The surface this nanobody covers is built mostly from loops, where exposed backbone lies between tyrosine and leucine side chains. It belongs to a 3D domain-containing protein from the Bacillus cereus group. All structures and effects on binding described here are computed estimates, untested by experiment.

Target: KEEVKVQEVAKPKEEVKVQEVAKPKEEVKVQEVVKPKEEVKVQEEKAQEIAKAKEEAKAQEIAKAKEEAKAKEEAKAQEIAKAKEEAKAREIAKAKEEEKAREIAKAKEEEKAREIAKAKEESKNNIQSAKRELTVVATAYTADPSENGTYGGRVLTAMGHDLTVNPNMRIIAVDPKVIPLGSKVWVEGYGEAIAGDTGSAIKGNRIDVLMGTKSKAMNWGRQTVKVKIL

Starting nanobody: QVKLQESGGGLVQPGGSLRLSCASSVPVFTIHLMGWYRQAPGKQRELVAGILMGGATIYADSVKGRFTISRDDAKNTVFLQMNSLTTEDTAVYYCNARTGGHGDGEDYWGQGTQVTVSS

In silico complex, binder last:
């Protein structure tokens, strides 16, 4: 995890060294009366006062610069804190949106499950009231063009269902003399279906169930099952 | 062993009509698809119209609204009513019977009947 280096820029710190040119010391050997001594004393007192004022001015300038630096650092800290709060708010909003999306997906799955359960119960009631039952040999087929004739590039059932676009339809091929085309049926191990197709080898008590893939068709194999005409 | 006998072709002017007939040696309601194909010179044979065992019909886009396929089970005959003909409809028309949709179904063909649309 690479940490972003905040470059503390700004060496605005200018150490202004006011180079006070040293007051030249003049070596004047003067044999003076009492008055020159008083003049030297007055100049020395002035020099001390100037030096004190200079120190006070320097101290004030340093104090002012320190206060400005502190204010700058506080402003920078406030800006960083604000950006941090905004980033945190963004992350919270993103997490909220993701949670909402998960709840919507969960609700959609629960609705789909309820619809499936309702259809299953209706199928159970229809099977119990079936008009006729027979036993057939059932094989499976797919909508693959290698298994079927095509018409304009489409695989069509005897009743006109387009299996090219609907390869997972619950359709069986039947002998129409045994199971009329259009019949609603229940096929053991396959479920409810429409007797919507035929095949040249599908005669008598024989059916072919439509499967979406060759793998599923091979797994179905060839088996003897009950068929109920609903 | 389905034998198909076509009739009704001929010469007609643009905008005119023809009715093709195809008599079958076996009951047409036992055949997965009965239909008409056509082949114009230099073109591949194409499906024109078909009627499935259950009664549903299919048509090529180029003939929808102008051609009507129908079946008379009592006469074992399939018809193609062709209206509003154009020169692009000129072709040999073949009746076809396909005995099964999947498995070992076979195609049977008539001899063809010429339809010529010309002024």
């Amino acid at each position: 995890k690479e940490e972003v280096k905040v470059q503390e820029v700004a060496k605005p710190k200018e150490e202004v060294k006011v180079q006070e040119v040293a007051k030249p010391k003049e070596e004047v050997k003067v044999q003076e009366v009492v008055k020159p001594k008083e003049e030297v004393k007055v100049q020395e007192e002035k020099a001390q006062e100037i030096a004190k004022a200079k120190e006070e001015a320097k101290a004030q300038e340093i104090a002012k610069a320190k206060e400005e630096a502190k204010a700058k650092e506080e402003a920078k800290a406030q800006e960083i804190a604000k950006a941090k709060e905004e980033a945190k708010a963004r992350e919270i909003a993103k997490a909220k949106e993701e949670e909402k999306a998960r709840e919507i997906a969960k609700a959609k799955e629960e609705e789909k499950a309820r619809e499936i359960a309702k259809a299953k119960e209706e199928s159970k009631n229809n099977i119990q009231s079936a008009k006729r039952e027979l036993t057939v040999v059932a094989t499976a087929y797919t909508a693959d063009p290698s298994e079927n004739g095509t018409y304009g590039g489409r695989v069509l059932t005897a009743m006109g269902h387009d299996l090219t676009v609907n390869p997972n339809m619950r359709i069986i091929a039947v002998d129409p003399k045994v199971i009329p085309l259009g019949s609603k049926v229940w096929v053991e191990g396959y479920g409810e279906a429409i007797a919507g197709d035929t095949g040249s080898a599908i005669k008598g008590n024989r059916i072919d169930v439509l499967m979406g893939t060759k793998s599923k068709a091979m797994n179905w194999g060839r088996q003897t099952v009950k068929v109920k005409i609903l | 062993q389905v034998k198909l006998q076509e009739s009704g072709g001929g010469l007609v002017q643009p905008g005119g009509s023809l009715r093709l007939s195809c008599a079958s040696s076996v009951p047409v309601f036992t055949i997965h698809l009965m239909g008409w194909y056509r082949q114009a010179p230099g073109k591949q044979r194409e499906l024109v119209a078909g009627i499935l065992m259950g009664g549903a019909t299919i048509y090529a886009d180029s003939v929808k609204g102008r051609f009507t396929i129908s079946r008379d089970d009592a006469k074992n005959t399939v018809f193609l009513q062709m209206n509003s003909l154009t020169t692009e409809d000129t072709a040999v028309y073949y009746c076809n019977a396909r005995t099964g949709g999947h498995g070992d179904g076979e195609d049977y063909w008539g001899q063809g009947t010429q339809v010529t649309v010309s002024s």

Numbering runs sequentially along each chain, without an antibody scheme. Each round mutates the parent, the best binder so far.

## Round 1: L52V and D107K

The binder's Leu52, in CDR2, rests against target Leu156, while its Asp107, in CDR3, makes no lasting contact. What follows from shortening one and reversing the other's charge?

Result: The calculation shows no clear preference, and the parent stays. Val52 keeps target Leu156 and adds Ala158, Met159 and Gly160, to no evident benefit. Lys107 remains unengaged.

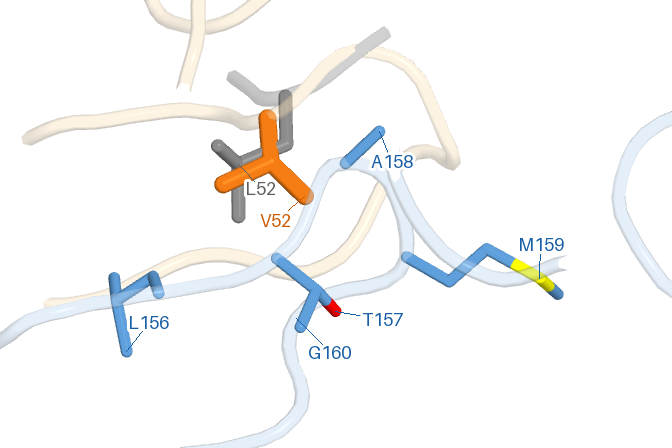
L52V near target Leu156 and Ala158 to Gly160, with the old side chain gray, the new one orange and target residues blue. Here and below, any dashes link polar atoms that lie close in one sampled model; the text counts only contacts that most of the models share.

## Round 2: G101A and G103V

These CDR3 glycines form backbone hydrogen bonds with target Gly149 and Glu147, respectively. Can the loop take side chains here?

Result: The pair scores far below the parent, and no reliable binding pose emerges. Glycine permits tight turns and close approaches that this loop may need, though either mutation could be responsible.

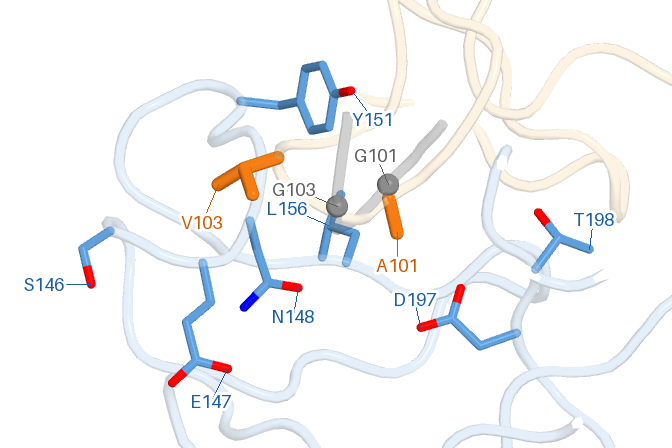
G101A and G103V near target Glu147, Asn148 and Tyr151.

## Round 3: G54L and D104N

The binder's Gly54 (CDR2) and Asp104 (CDR3) hydrogen-bond through their backbones to target Ala158 and Ser200, respectively. How do added bulk and a neutralized charge fare?

Result: The calculation strongly disfavors them and cannot place the binder with confidence. Leucine may crowd the approach to target Ala158, but its effect is not isolated.

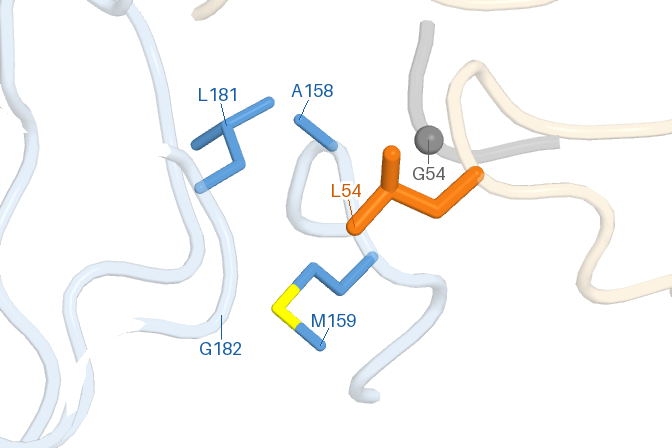
G54L beside target Ala158, Met159 and Leu181.

## Round 4: H32F and G105V

In CDR1, His32 touches target Tyr151, Thr157 and Ala158, and hydrogen-bonds to Thr198 and the Leu156 backbone. In CDR3, Gly105 grazes target Ser200. What happens when both become hydrophobic?

Result: The pair is predicted to boost binding and is carried into a new parent. Phe32 lies against target Thr157 and Ala158 without histidine's hydrogen bonds, and Val105 brushes Gly149. Binder His102 gains a backbone bond with target Ser200. A nonpolar ring may suit this patch, or CDR3 may settle better; the credit cannot be divided.

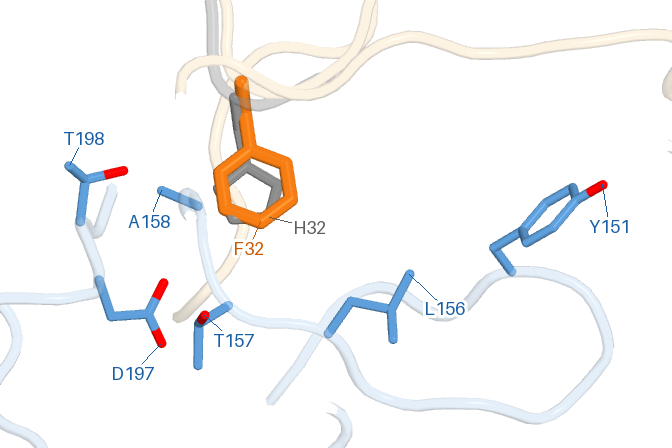
H32F among target Tyr151, Thr157, Ala158 and Thr198.

## Round 5: L52V

Binder Leu52 still leans on target Leu156. What does valine do alone in this parent?

Result: It scores about level, so leucine stays. Val52 trades target Leu156 for Ala158, Met159 and Gly160. Binder Tyr37 reaches target Tyr151, while binder Gly101 and Asp104 lose their backbone bonds. Gains and losses may cancel.

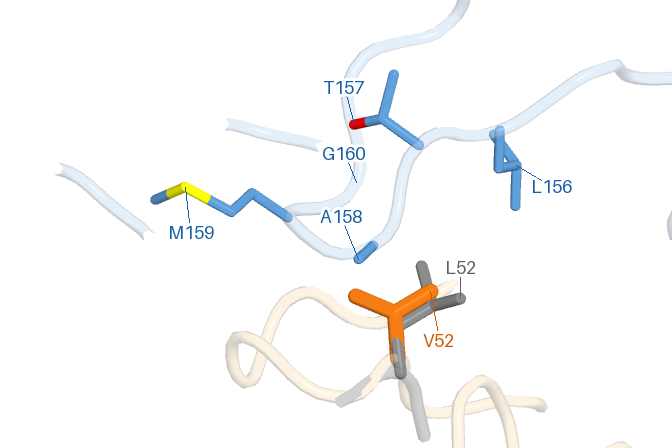
L52V alongside target Leu156 to Gly160.

## Round 6: H102R and D107K

His102 in CDR3 touches target Tyr141 and hydrogen-bonds with Glu147, Asn148, Ser200 and Asp208. Binder Asp107 has no stable partner. How does more positive charge affect the loop?

Result: The mutations are predicted to diminish binding and are dropped. Arg102 touches target Tyr141 and Asn148 and bonds to the Thr198 backbone, while Lys107 stays free. The loss of histidine's hydrogen bonds and of binder Gly101's backbone bond may contribute.

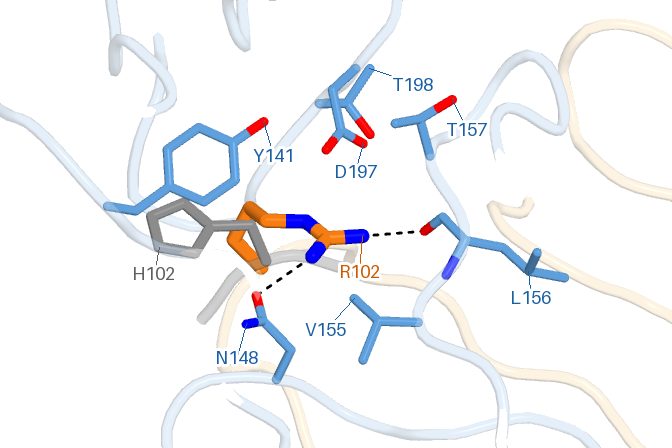
H102R near target Tyr141, Asn148 and Thr198.

## Round 7: G101Y

Binder Gly101 pairs its backbone with that of target Gly149. What does a large aromatic residue do here?

Result: Tyrosine scores below the parent. It packs against target Asn148 and hydrogen-bonds to Asp197 and the Leu156 backbone, but the Gly149 bond disappears, and binder His102 lets go of target Ser200 and Asp208. The ring seems to gain contacts by displacing its own loop.

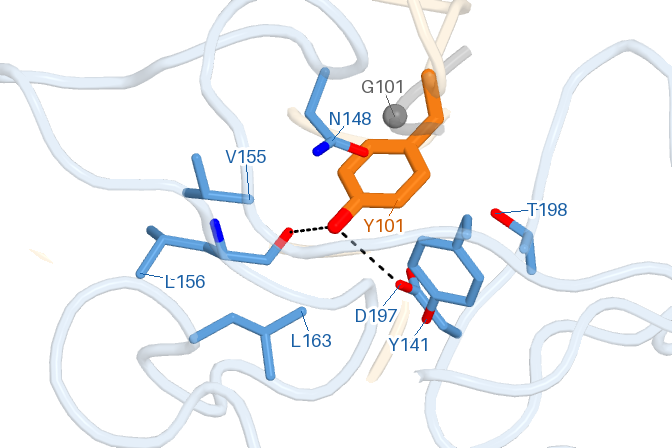
G101Y near target Asn148, Leu156 and Asp197.

## Round 8: L52V and H102R

Binder Leu52 contacts target Leu156, and binder His102 sits among target Tyr141, Asn148, Ser200 and Asp208. How do these two mutations behave together?

Result: Predicted binding is essentially unchanged, and the parent stands. Val52 again moves to target Ala158 through Gly160. Arg102 forms a salt bridge with target Asp197 and hydrogen bonds that include Asn148 and Ser200, while binder Gly101 and Gly103 lose their backbone bonds. The salt bridge, absent in round 6, may offset those losses.

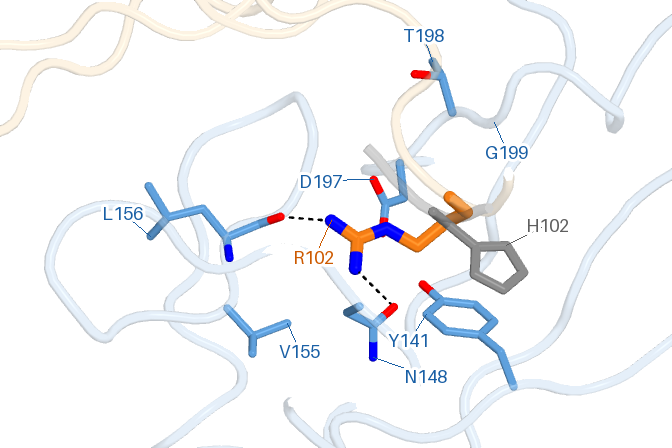
H102R near target Tyr141, Asn148, Asp197 and Thr198.

## Round 9: G54M

Binder Gly54 meets target Ala158 backbone to backbone. Is there room for a flexible side chain?

Result: Methionine is disfavored by the calculation. It reaches target Met159 and Leu181, but the Ala158 bond is gone, as are binder Met53's contact with target Thr198 and binder Gly101's bond to target Gly149. The bulk probably pushes CDR2 out of position.

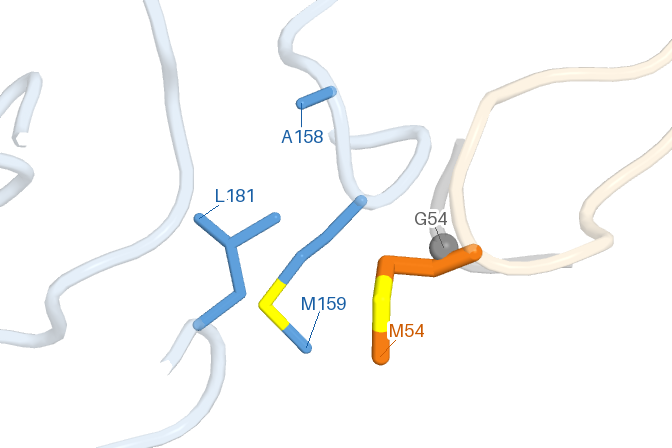
G54M beside target Ala158, Met159 and Leu181.

## Round 10: D104S

Binder Asp104 holds target Ser200 through its backbone. Does its side chain matter?

Result: Serine scores on a par with aspartate and is not adopted. The same bond persists, suggesting that the negative charge contributes little.

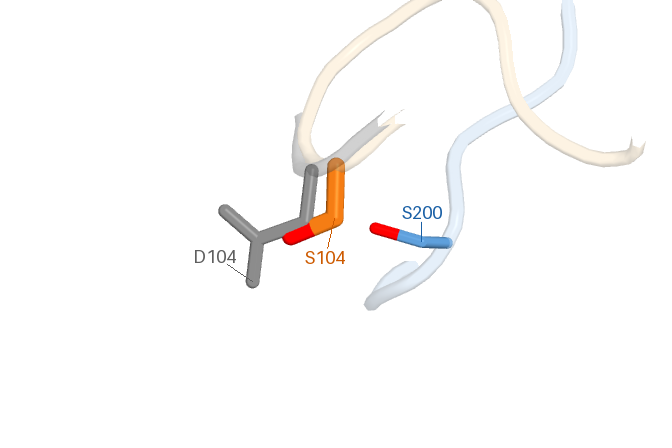
D104S next to target Ser200.

## Round 11: G54W and H102K

Binder Gly54 bonds to target Ala158, while binder His102 lies against target Tyr141 and Asp208. What do tryptophan and lysine make of these sites?

Result: The design falls far below the parent, with no dependable pose. Crowding at position 54 would fit the earlier leucine and methionine results, although lysine may also contribute.

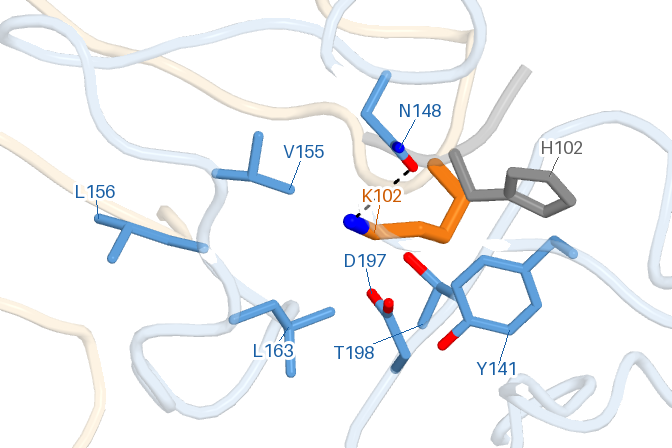
H102K near target Tyr141, Asn148 and Asp197.

## Round 12: I58V and G103Y

In this parent, Ile58 of CDR2 touches target Tyr151, and Gly103 of CDR3 bonds to the backbone of target Glu147. What comes of shrinking one and enlarging the other?

Result: The calculation disfavors the pair. Val58 only skims target Leu156. Tyr103 leaves target Glu147 to touch Tyr141 and bond to the Ala140 backbone, while binder His102 shifts from target Ser200 and Asp208 to Asp197. A rearranged CDR3, thinner packing at position 58, or both could explain the decline.

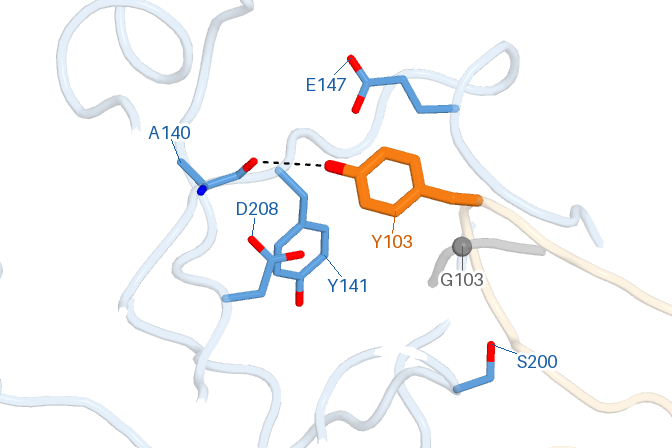
G103Y among target Ala140, Tyr141, Glu147, Ser200 and Asp208.

## Round 13: M53Y

Met53 in CDR2 nestles against target Leu181 and Thr198. How does a ring compare with this flexible chain?

Result: Tyrosine is predicted to diminish binding sharply. It keeps target Leu181 and adds Ala158 and Pro176, but leaves Thr198, and binder His102 loses its bond with target Ser200. A rigid ring may fit less well, though these contacts hardly explain so large a drop.

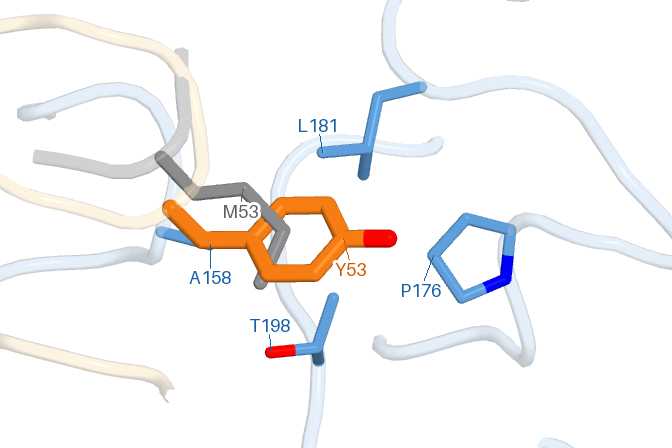
M53Y among target Ala158, Pro176, Leu181 and Thr198.

## Round 14: R98S

Arg98, at the base of CDR3, hydrogen-bonds to the backbone of target Thr150 in this parent. What happens with a short, neutral side chain?

Result: Serine scores far above the parent and is kept. It both touches and hydrogen-bonds to target Tyr151. A small hydroxyl group plausibly lets that ring sit closer and avoids the cost of immobilizing a long, charged chain.

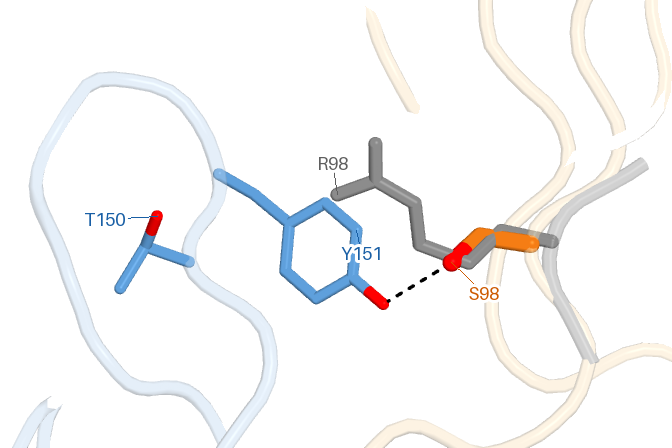
R98S beside target Thr150 and Tyr151.

## What this target asks of a binder

The best design carries H32F, R98S and G105V. It scores far above the starting nanobody, with a confidently modeled interface.

Final nanobody: QVKLQESGGGLVQPGGSLRLSCASSVPVFTIFLMGWYRQAPGKQRELVAGILMGGATIYADSVKGRFTISRDDAKNTVFLQMNSLTTEDTAVYYCNASTGGHGDVEDYWGQGTQVTVSS

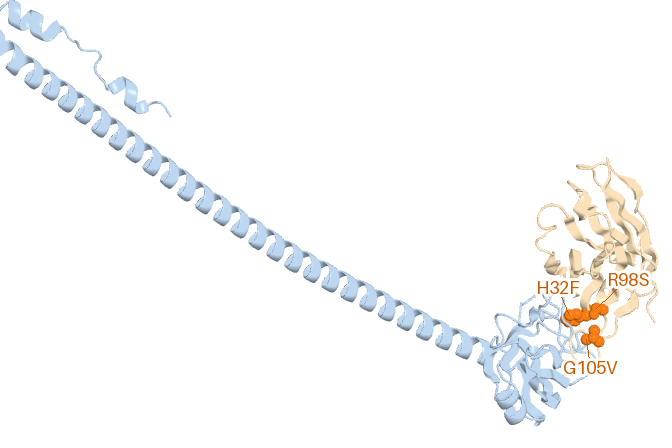
The final complex, with the target pale blue, the binder pale orange and side chains differing from the start as orange spheres.

The predictions favor surrounding target Tyr151 with hydrophobic binder residues (Phe32, Leu33 and framework Leu47) and a small polar partner, Ser98. Serine is the only gain traced to a single mutation, since Phe32 arrived with Val105. In CDR2, aliphatic Leu52 and Ile58 cover target Leu156, and flexible Met53 is preferred to tyrosine against target Leu181 and Thr198.

The calculations also favor glycine at binder positions 54, 101 and 103, bonding to the backbones of target Ala158, Gly149 and Glu147. Between the CDR3 glycines, His102 packs against target Tyr141 and hydrogen-bonds to Asn148 and Ser200; arginine at best matches it. Valine at binder position 52 and serine at 104 appear tolerated.

Above all, the predictions argue against bulk at those glycines: every design that replaces one scores lower, even when the new side chain finds contacts of its own.